Fitting a minibinder to an Arcobacteraceae response regulator

The surface our binder covers is a patch of helices and loops on a response regulator from Arcobacteraceae, with oily side chains lying among polar and charged ones.

Here is the target, possibly one domain of the full protein: MYENLKNINILYVEDDEFIREQTATLLSVVFNKIHTAIDGQDGINKFNALNDEIHVVVTDINMPKISGIDMSKNIKSNVERDIPIIAISAYSQEDHILEDIADLFTFYLRKPTQIKDLIKSIGDAFELTR

And here is the starting minibinder, 67 residues long: QELSIGEQLEALMQRQRRFWEYLVRRYERSRRDGDDGDNDDESRKLKRRVAKSAEFLRANEGRFDDL

This is the structural model for those sequences.
């Protein structure tokens, strides 16, 4: 179990209302603040507003309008610090897509995602960029 | 007396399962009323929530004792 999980603030981006609410509720038992976003643009807006408060970003890749990939590129282009981003994906379509995004995401999780695996990944990502 | 993190997660998962059971019953009632659940927006949303909730609950079965 990682120490200081209660010090970690998360931006969680998920377009499905049920999954977003239930996952955020479970994460809030373990971590400090869970900020949620309903799509990639909302994620960009909230990251820019909260900036230094966010320690780890968690995002679905496959979202309508702005994908988790496009959102993550925007977020990383706007900050000088190393912000760890965890991707959640139902399916990876092509190998070259994985190569193109290797620098964007600290970890990739496949759906269906167990909350235990997500908790571990967030803790690991925080430790890598601490 | 405070619940452990694992106990808190288990309690939340139990509440989510009970809510899912309610959604299943509501969907089954909607389907039996003659306006089948796939024919309007409310029934389609309910069917989707039932399926998403089942997927979520299935992925998170078990205990959280090691947290």
């Amino acid at each position: 179990m990682y120490e200081n999980l209660k010090n970690i603030n998360i931006l969680y981006v998920e377009d499905d209302e049920f999954i977003r609410e239930q996952t955020a509720t479970l994460l809030s038992v373990v971590f400090n603040k869970i900020h949620t976003a309903i799509d990639g643009q909302d994620g960009i807006n909230k990251f820019n507003a909260l900036n230094d408060e966010i320690h780890v970003v968690v995002t679905d890749i496959n979202m309508p309008k702005i994908s988790g990939i496009d959102m993550s590129k925007n977020i990383k282009s706007n900050v000088e610090r190393d912000i760890p981003i965890i991707a959640i994906s139902a399916y990876s379509q092509e190998d070259h897509i994985l190569e193109d995004i290797a620098d964007l995401f600290t970890f990739y999780l496949r759906k269906p995602t167990q909350i235990k695996d997500l908790i571990k990944s967030i803790g690991d990502a925080f430790e890598l960029t601490r | 007396q405070e619940l452990s993190i694992g106990e808190q997660l288990e309690a939340l998962m139990q509440r989510q399962r009970r809510f899912w059971e309610y959604l299943v019953r509501r969907y089954e009632r909607s389907r039996r009323d003659g306006d089948d659940g796939d024919n309007d927006d409310e029934s389609r949303k309910l069917k989707r929530r039932v399926a998403k909730s089942a997927e979520f609950l299935r992925a998170n079965e078990g205990r959280f004792d090691d947290l």

Every structure and binding effect here is a computed prediction, with no experiment behind it.

The binder meets the target with two helices and a trailing loop. Each design makes substitutions in the best binder so far, which we call the template.

We begin with M13E, S53N and N60S. Met13 rests on target Leu26, Ser53 on target Phe18, and Asn60 hydrogen-bonds to the backbone of target Ile115. Checked in silico, the trio looks like a downgrade. No reliable pose emerges. A charge beside oily Leu26 may be costly, but we cannot separate the three effects.

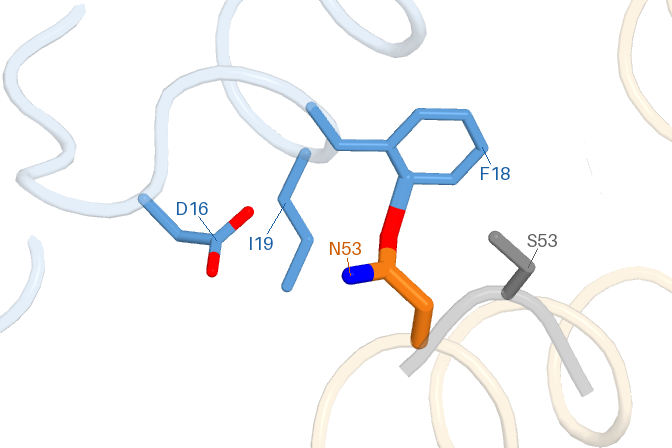
S53N near target Asp16, Phe18 and Ile19, with the old side chain gray, the new one orange and target residues blue. In every panel, a dashed line is a polar contact in that particular model; some don't hold up in repeat predictions, and the text doesn't count them.

Next is F56V, in the second helix, where Phe56 lies against target Phe18, Gln22 and Leu26. For this binder, the substitution is predicted to hinder binding. The model cannot place the binder with confidence; valine is probably too short to fill the ring's space.

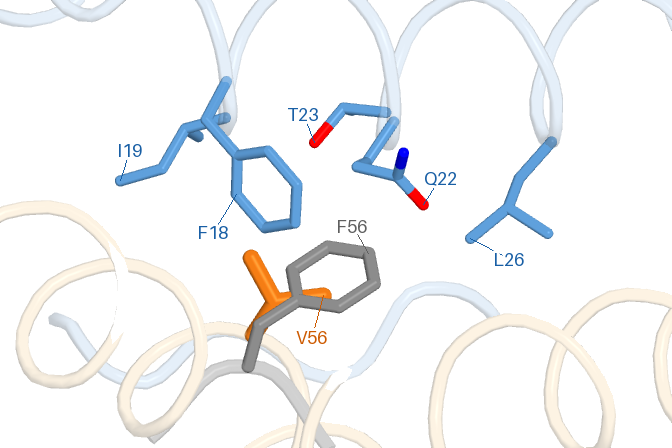
F56V among target Phe18, Ile19, Gln22 and Leu26.

In the loop, F64S replaces a ring that leans on target Ile115 and Lys116. Swapped into the template, it impairs modelled binding. The pose is uncertain, but a small polar serine presumably cannot cover the isoleucine and the lysine's hydrocarbon stem.

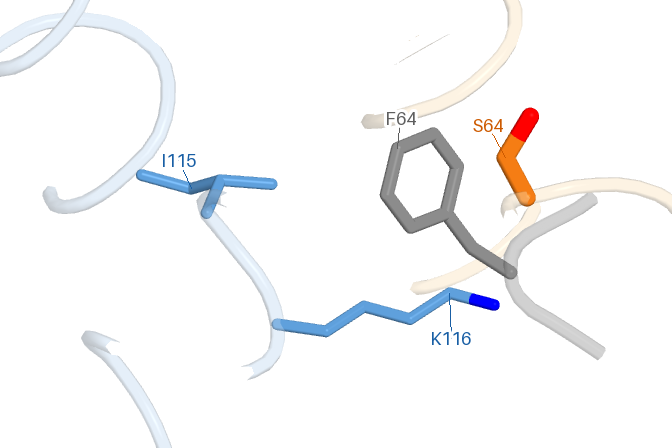
F64S laid onto the earlier design's pose, beside target Ile115 and Lys116.

Now take I5M, F56Y and F64L. Ile5 touches target Val29, and the two phenylalanines sit as just described. Once these are introduced, the predicted interaction weakens. There is no dependable pose to explain why, though the combination shows that conservative-looking changes can carry a cost.

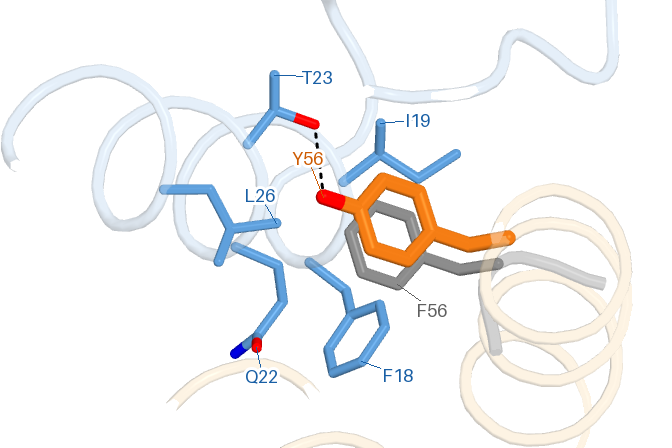
F56Y among target Phe18, Ile19, Gln22 and Leu26.

Q16L takes us to the first helix, where Gln16 lies against target Gln22 and hydrogen-bonds to it. The computed verdict is improved binding. Leucine gives up the hydrogen bond, stays against Gln22 and also reaches target Phe18. Covering that ring likely repays the loss of a bond that water can supply. This design becomes the template.

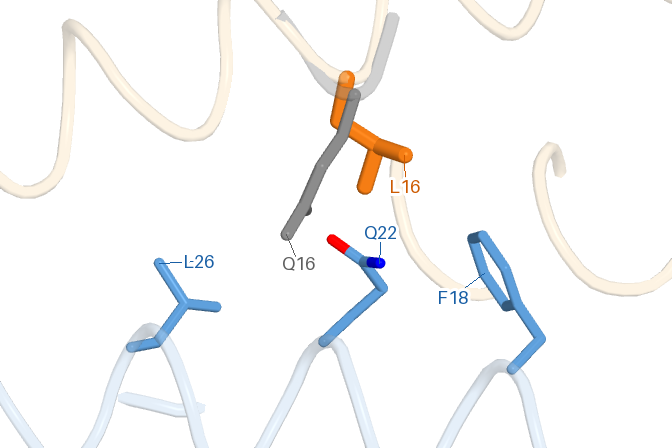
Q16L beside target Phe18, Gln22 and Leu26.

L16N and R63Y change that leucine, along with loop residue Arg63, which has a backbone hydrogen bond to target Lys116. In silico, the pair looks like a large downgrade. No convincing pose appears. Asparagine plausibly undoes the oily contact with target Phe18, although the tyrosine may contribute.

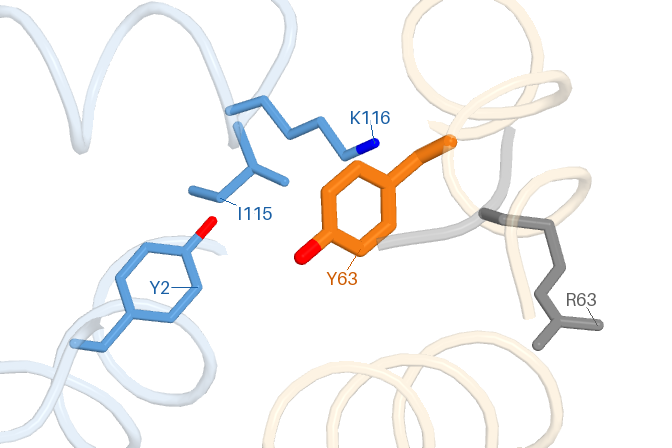
R63Y near target Tyr2, Ile115 and Lys116.

Consider I5Y with F56M. In this template, Ile5 touches target Tyr2, and Phe56 meets target Phe18, Ile19, Gln22 and Leu26. Together, the substitutions greatly hinder predicted binding. Without a trustworthy pose, we cannot say whether the bulky tyrosine, the flexible methionine or their pairing is responsible.

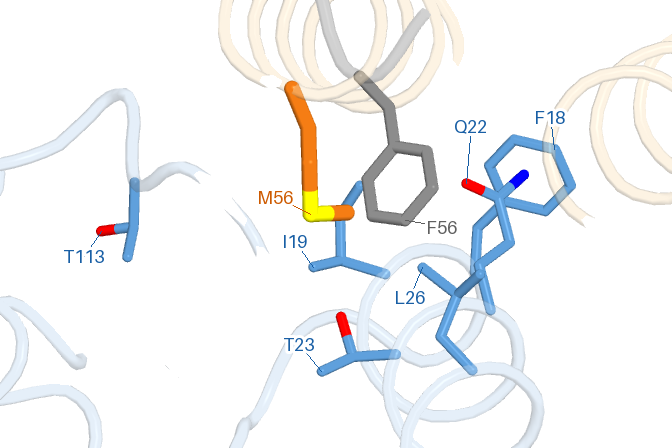
F56M among target Phe18, Ile19, Gln22, Leu26 and Thr113.

K52A shortens a second-helix lysine that lies against target Asp16. Placed in the template, it impairs computed binding. Alanine only grazes target Phe18, suggesting that a long, positive side chain is useful beside the acidic aspartate.

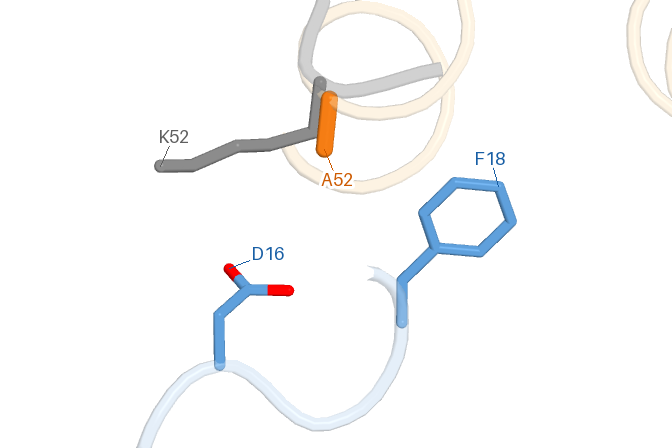
K52A beside target Asp16 and Phe18.

Then come L16F and D66Y. Leu16 touches target Phe18 and Gln22; loop residue Asp66 makes a salt bridge with target Lys116 and a backbone hydrogen bond to target Tyr2. With both introduced, the predicted interaction persists about unaltered. Phe16 covers target Gln22, Thr25 and Leu26, and binder Phe19 replaces Phe56 against target Phe18. Tyr66 finds no lasting partner, and binder Arg63 and Phe64 let go of Lys116. Gains and losses may cancel, and we keep the template.

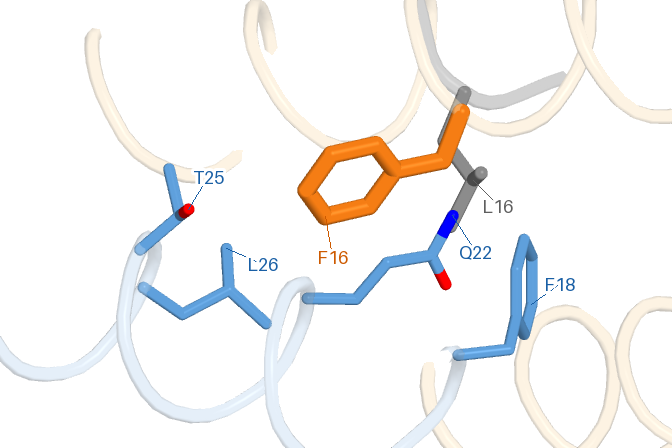
L16F among target Phe18, Gln22, Thr25 and Leu26.

I5T and N60T alter the residues touching target Tyr2 and Ile115, respectively. The model's verdict is reduced binding. Both threonines keep those neighbors, but Thr60 lacks asparagine's hydrogen bond to the Ile115 backbone. Binder Ala59 bonds there instead, backbone to backbone, and Leu9 gains target Val30, while binder Leu16, Lys52 and Arg63 lose contacts with target Phe18, Asp16 and Lys116. Perhaps the binder settles into a poorer fit.

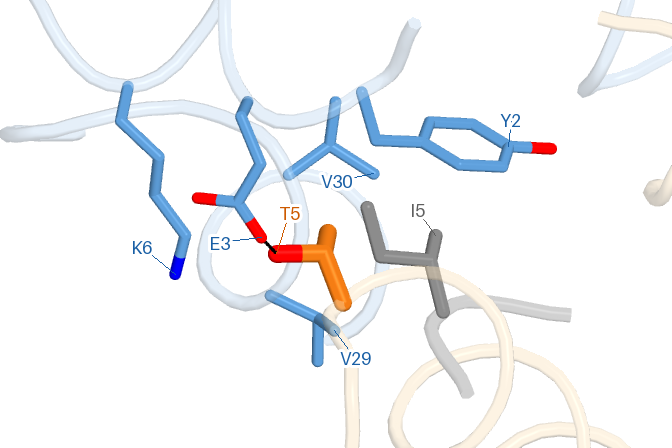
I5T near target Tyr2, Val29 and Val30.

N60F and L67F put rings in place of Asn60, bonded to target Ile115, and the terminal Leu67, which touches target Tyr2 and Lys116. Checked computationally, this looks like a major downgrade. The binder's placement is unresolved. Phe60 cannot make the side-chain hydrogen bond and may crowd the site, though Phe67 could share the blame.

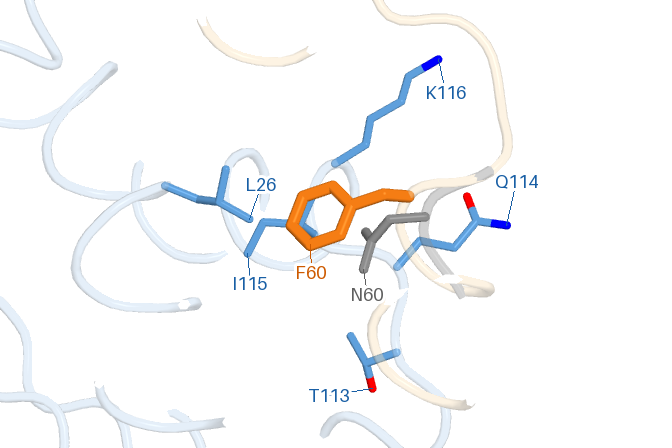
N60F near target Leu26, Gln114, Ile115 and Lys116.

Next we have Q8E, L16V and K52Q. Gln8 touches target Val29, Leu16 target Phe18 and Gln22, and Lys52 target Asp16. For this binder, the set is expected to hinder binding. Glu8 stays on Val29, Gln52 hydrogen-bonds to Asp16, and Val16 keeps only Gln22, while binder Phe19 picks up Phe18. Shorter reach at 16 and lost charge at 52 are both plausible causes.

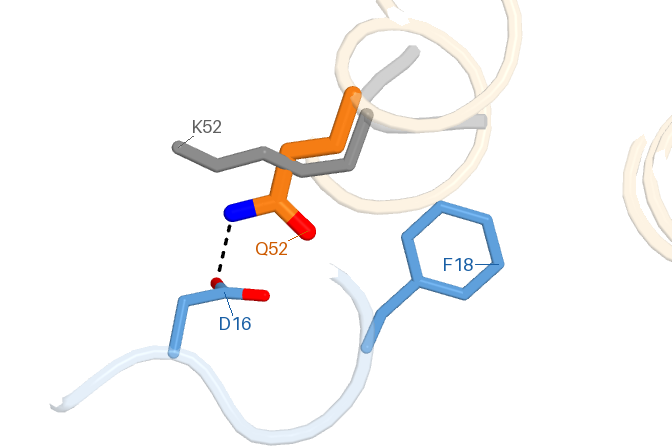
K52Q beside target Asp16 and Phe18.

K52H changes only the lysine against target Asp16. Swapped into the template, it impairs predicted binding. Histidine touches Asp16 and hydrogen-bonds to it, but binder Asp66 loses its salt bridge with target Lys116. Alanine, glutamine and mostly neutral histidine all point toward a preference for positive charge here.

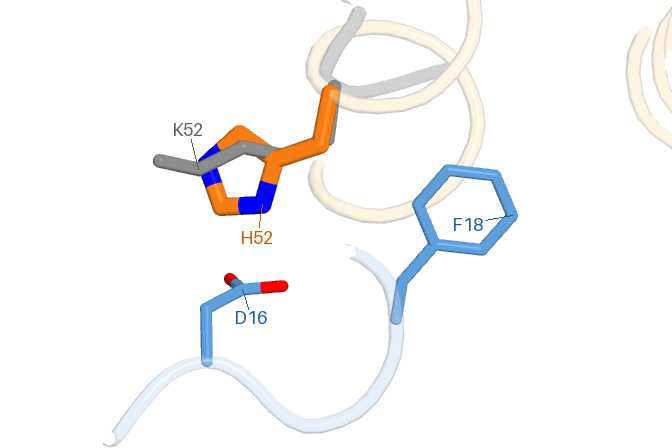
K52H beside target Asp16 and Phe18.

Now pair F19L with F56M. Binder Phe19, in the first helix, has no stable target contact, while Phe56 meets target Phe18, Ile19, Gln22 and Leu26. Once both are introduced, the modelled interaction strengthens greatly. Leu19 reaches target Phe18, and Met56 lies on target Ile19 and Gln22. Binder Arg49 and Lys52 also gather on Phe18, and Arg49 forms a salt bridge with target Glu17, though Ile5 leaves target Tyr2.

Remember that F56M fares badly alongside I5Y, so its company seems to matter. Removing both rings may let the helices close around Phe18, but neither substitution earns the credit alone. Both enter the template.

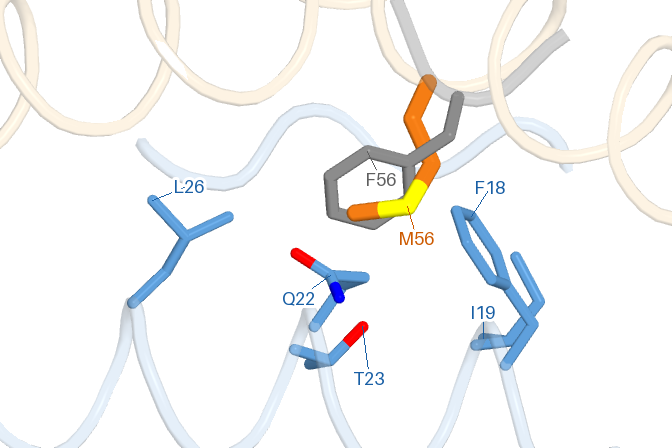
F56M among target Phe18, Ile19, Gln22 and Leu26.

We turn to R49D, A59V and R63Q. Arg49 holds target Glu17 and Phe18, Ala59 just brushes target Pro112, Thr113 and Gln114, and Arg63 now only skims target Lys116. The predicted verdict is improved binding. Val59 sits against Pro112 and Gln114, and Gln63 against Lys116, with backbone hydrogen bonds to Gln114 and Lys116, respectively. Asp49 keeps Phe18 but loses the salt bridge, and binder Arg48 loses its own with target Asp16. The closer fit at 59 and 63 may outweigh those losses. All three carry forward.

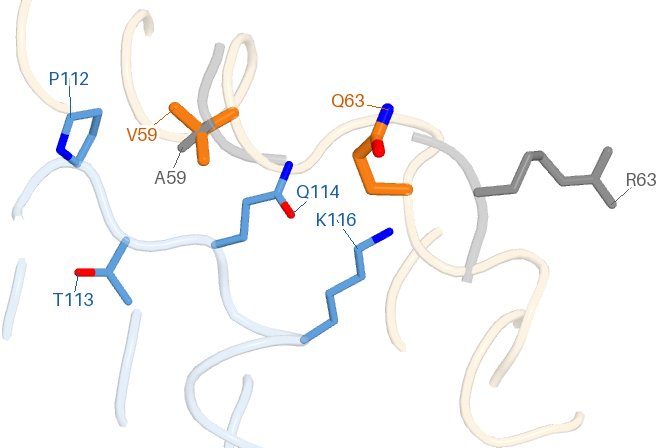
A59V and R63Q along target Pro112, Thr113, Gln114 and Lys116.

L16Q and E55K restore glutamine where Leu16 touches target Gln22, and reverse the charge where Glu55 rests on target Pro112. In silico, this looks like a steep downgrade. No credible pose results. That fits a preference for an oily residue at 16, although Lys55 may also matter.

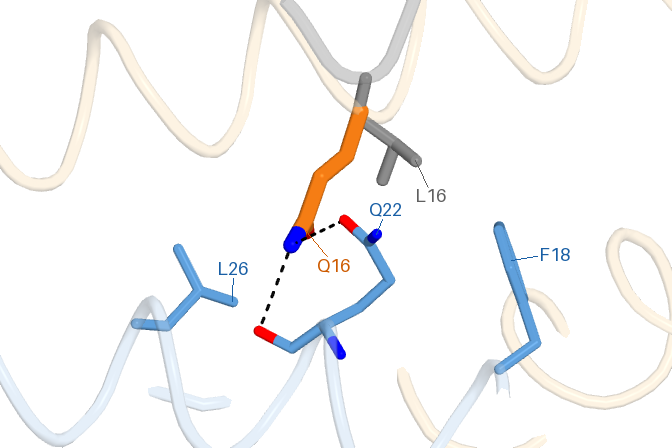
L16Q beside target Phe18, Gln22 and Leu26.

So the best design carries Q16L, F19L, R49D, F56M, A59V and R63Q. Its interface is modelled with confidence, and it is predicted to bind far better than the start.

Here is its sequence: QELSIGEQLEALMQRLRRLWEYLVRRYERSRRDGDDGDNDDESRKLKRDVAKSAEMLRVNEGQFDDL

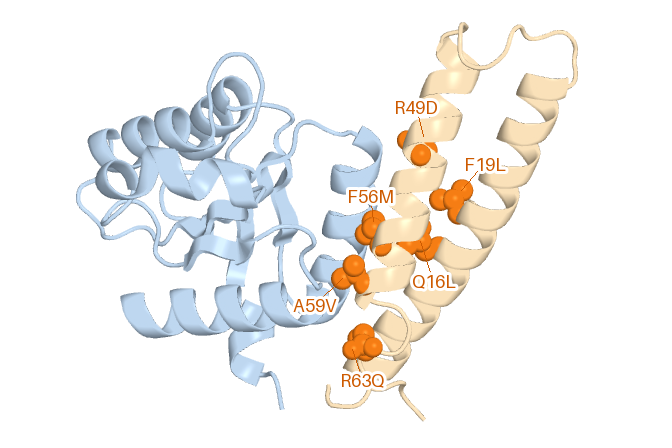
The final complex, with the target pale blue, the binder pale orange and side chains that differ from the start as orange spheres.

What does this target want? The predictions favor oily cover for its helical face: binder Ile5, Leu9, Leu12 and Met13 over target Thr25, Leu26 and Val29, Leu16 against target Gln22, and Leu19 and Leu23 on target Phe18. At binder position 56 they favor a sizeable hydrophobic side chain, with methionine doing well alongside Leu19.

Around that core, they favor Lys52 beside target Asp16, Asn60 bonded to the backbone of target Ile115, and Val59, Gln63 and aromatic Phe64 along the target's Pro112 to Lys116 stretch. They argue against glutamine at 16, alanine or histidine at 52, valine at 56 and serine at 64. Replacing Ile5 or Asn60 also looks risky, though that evidence comes only from combined substitutions.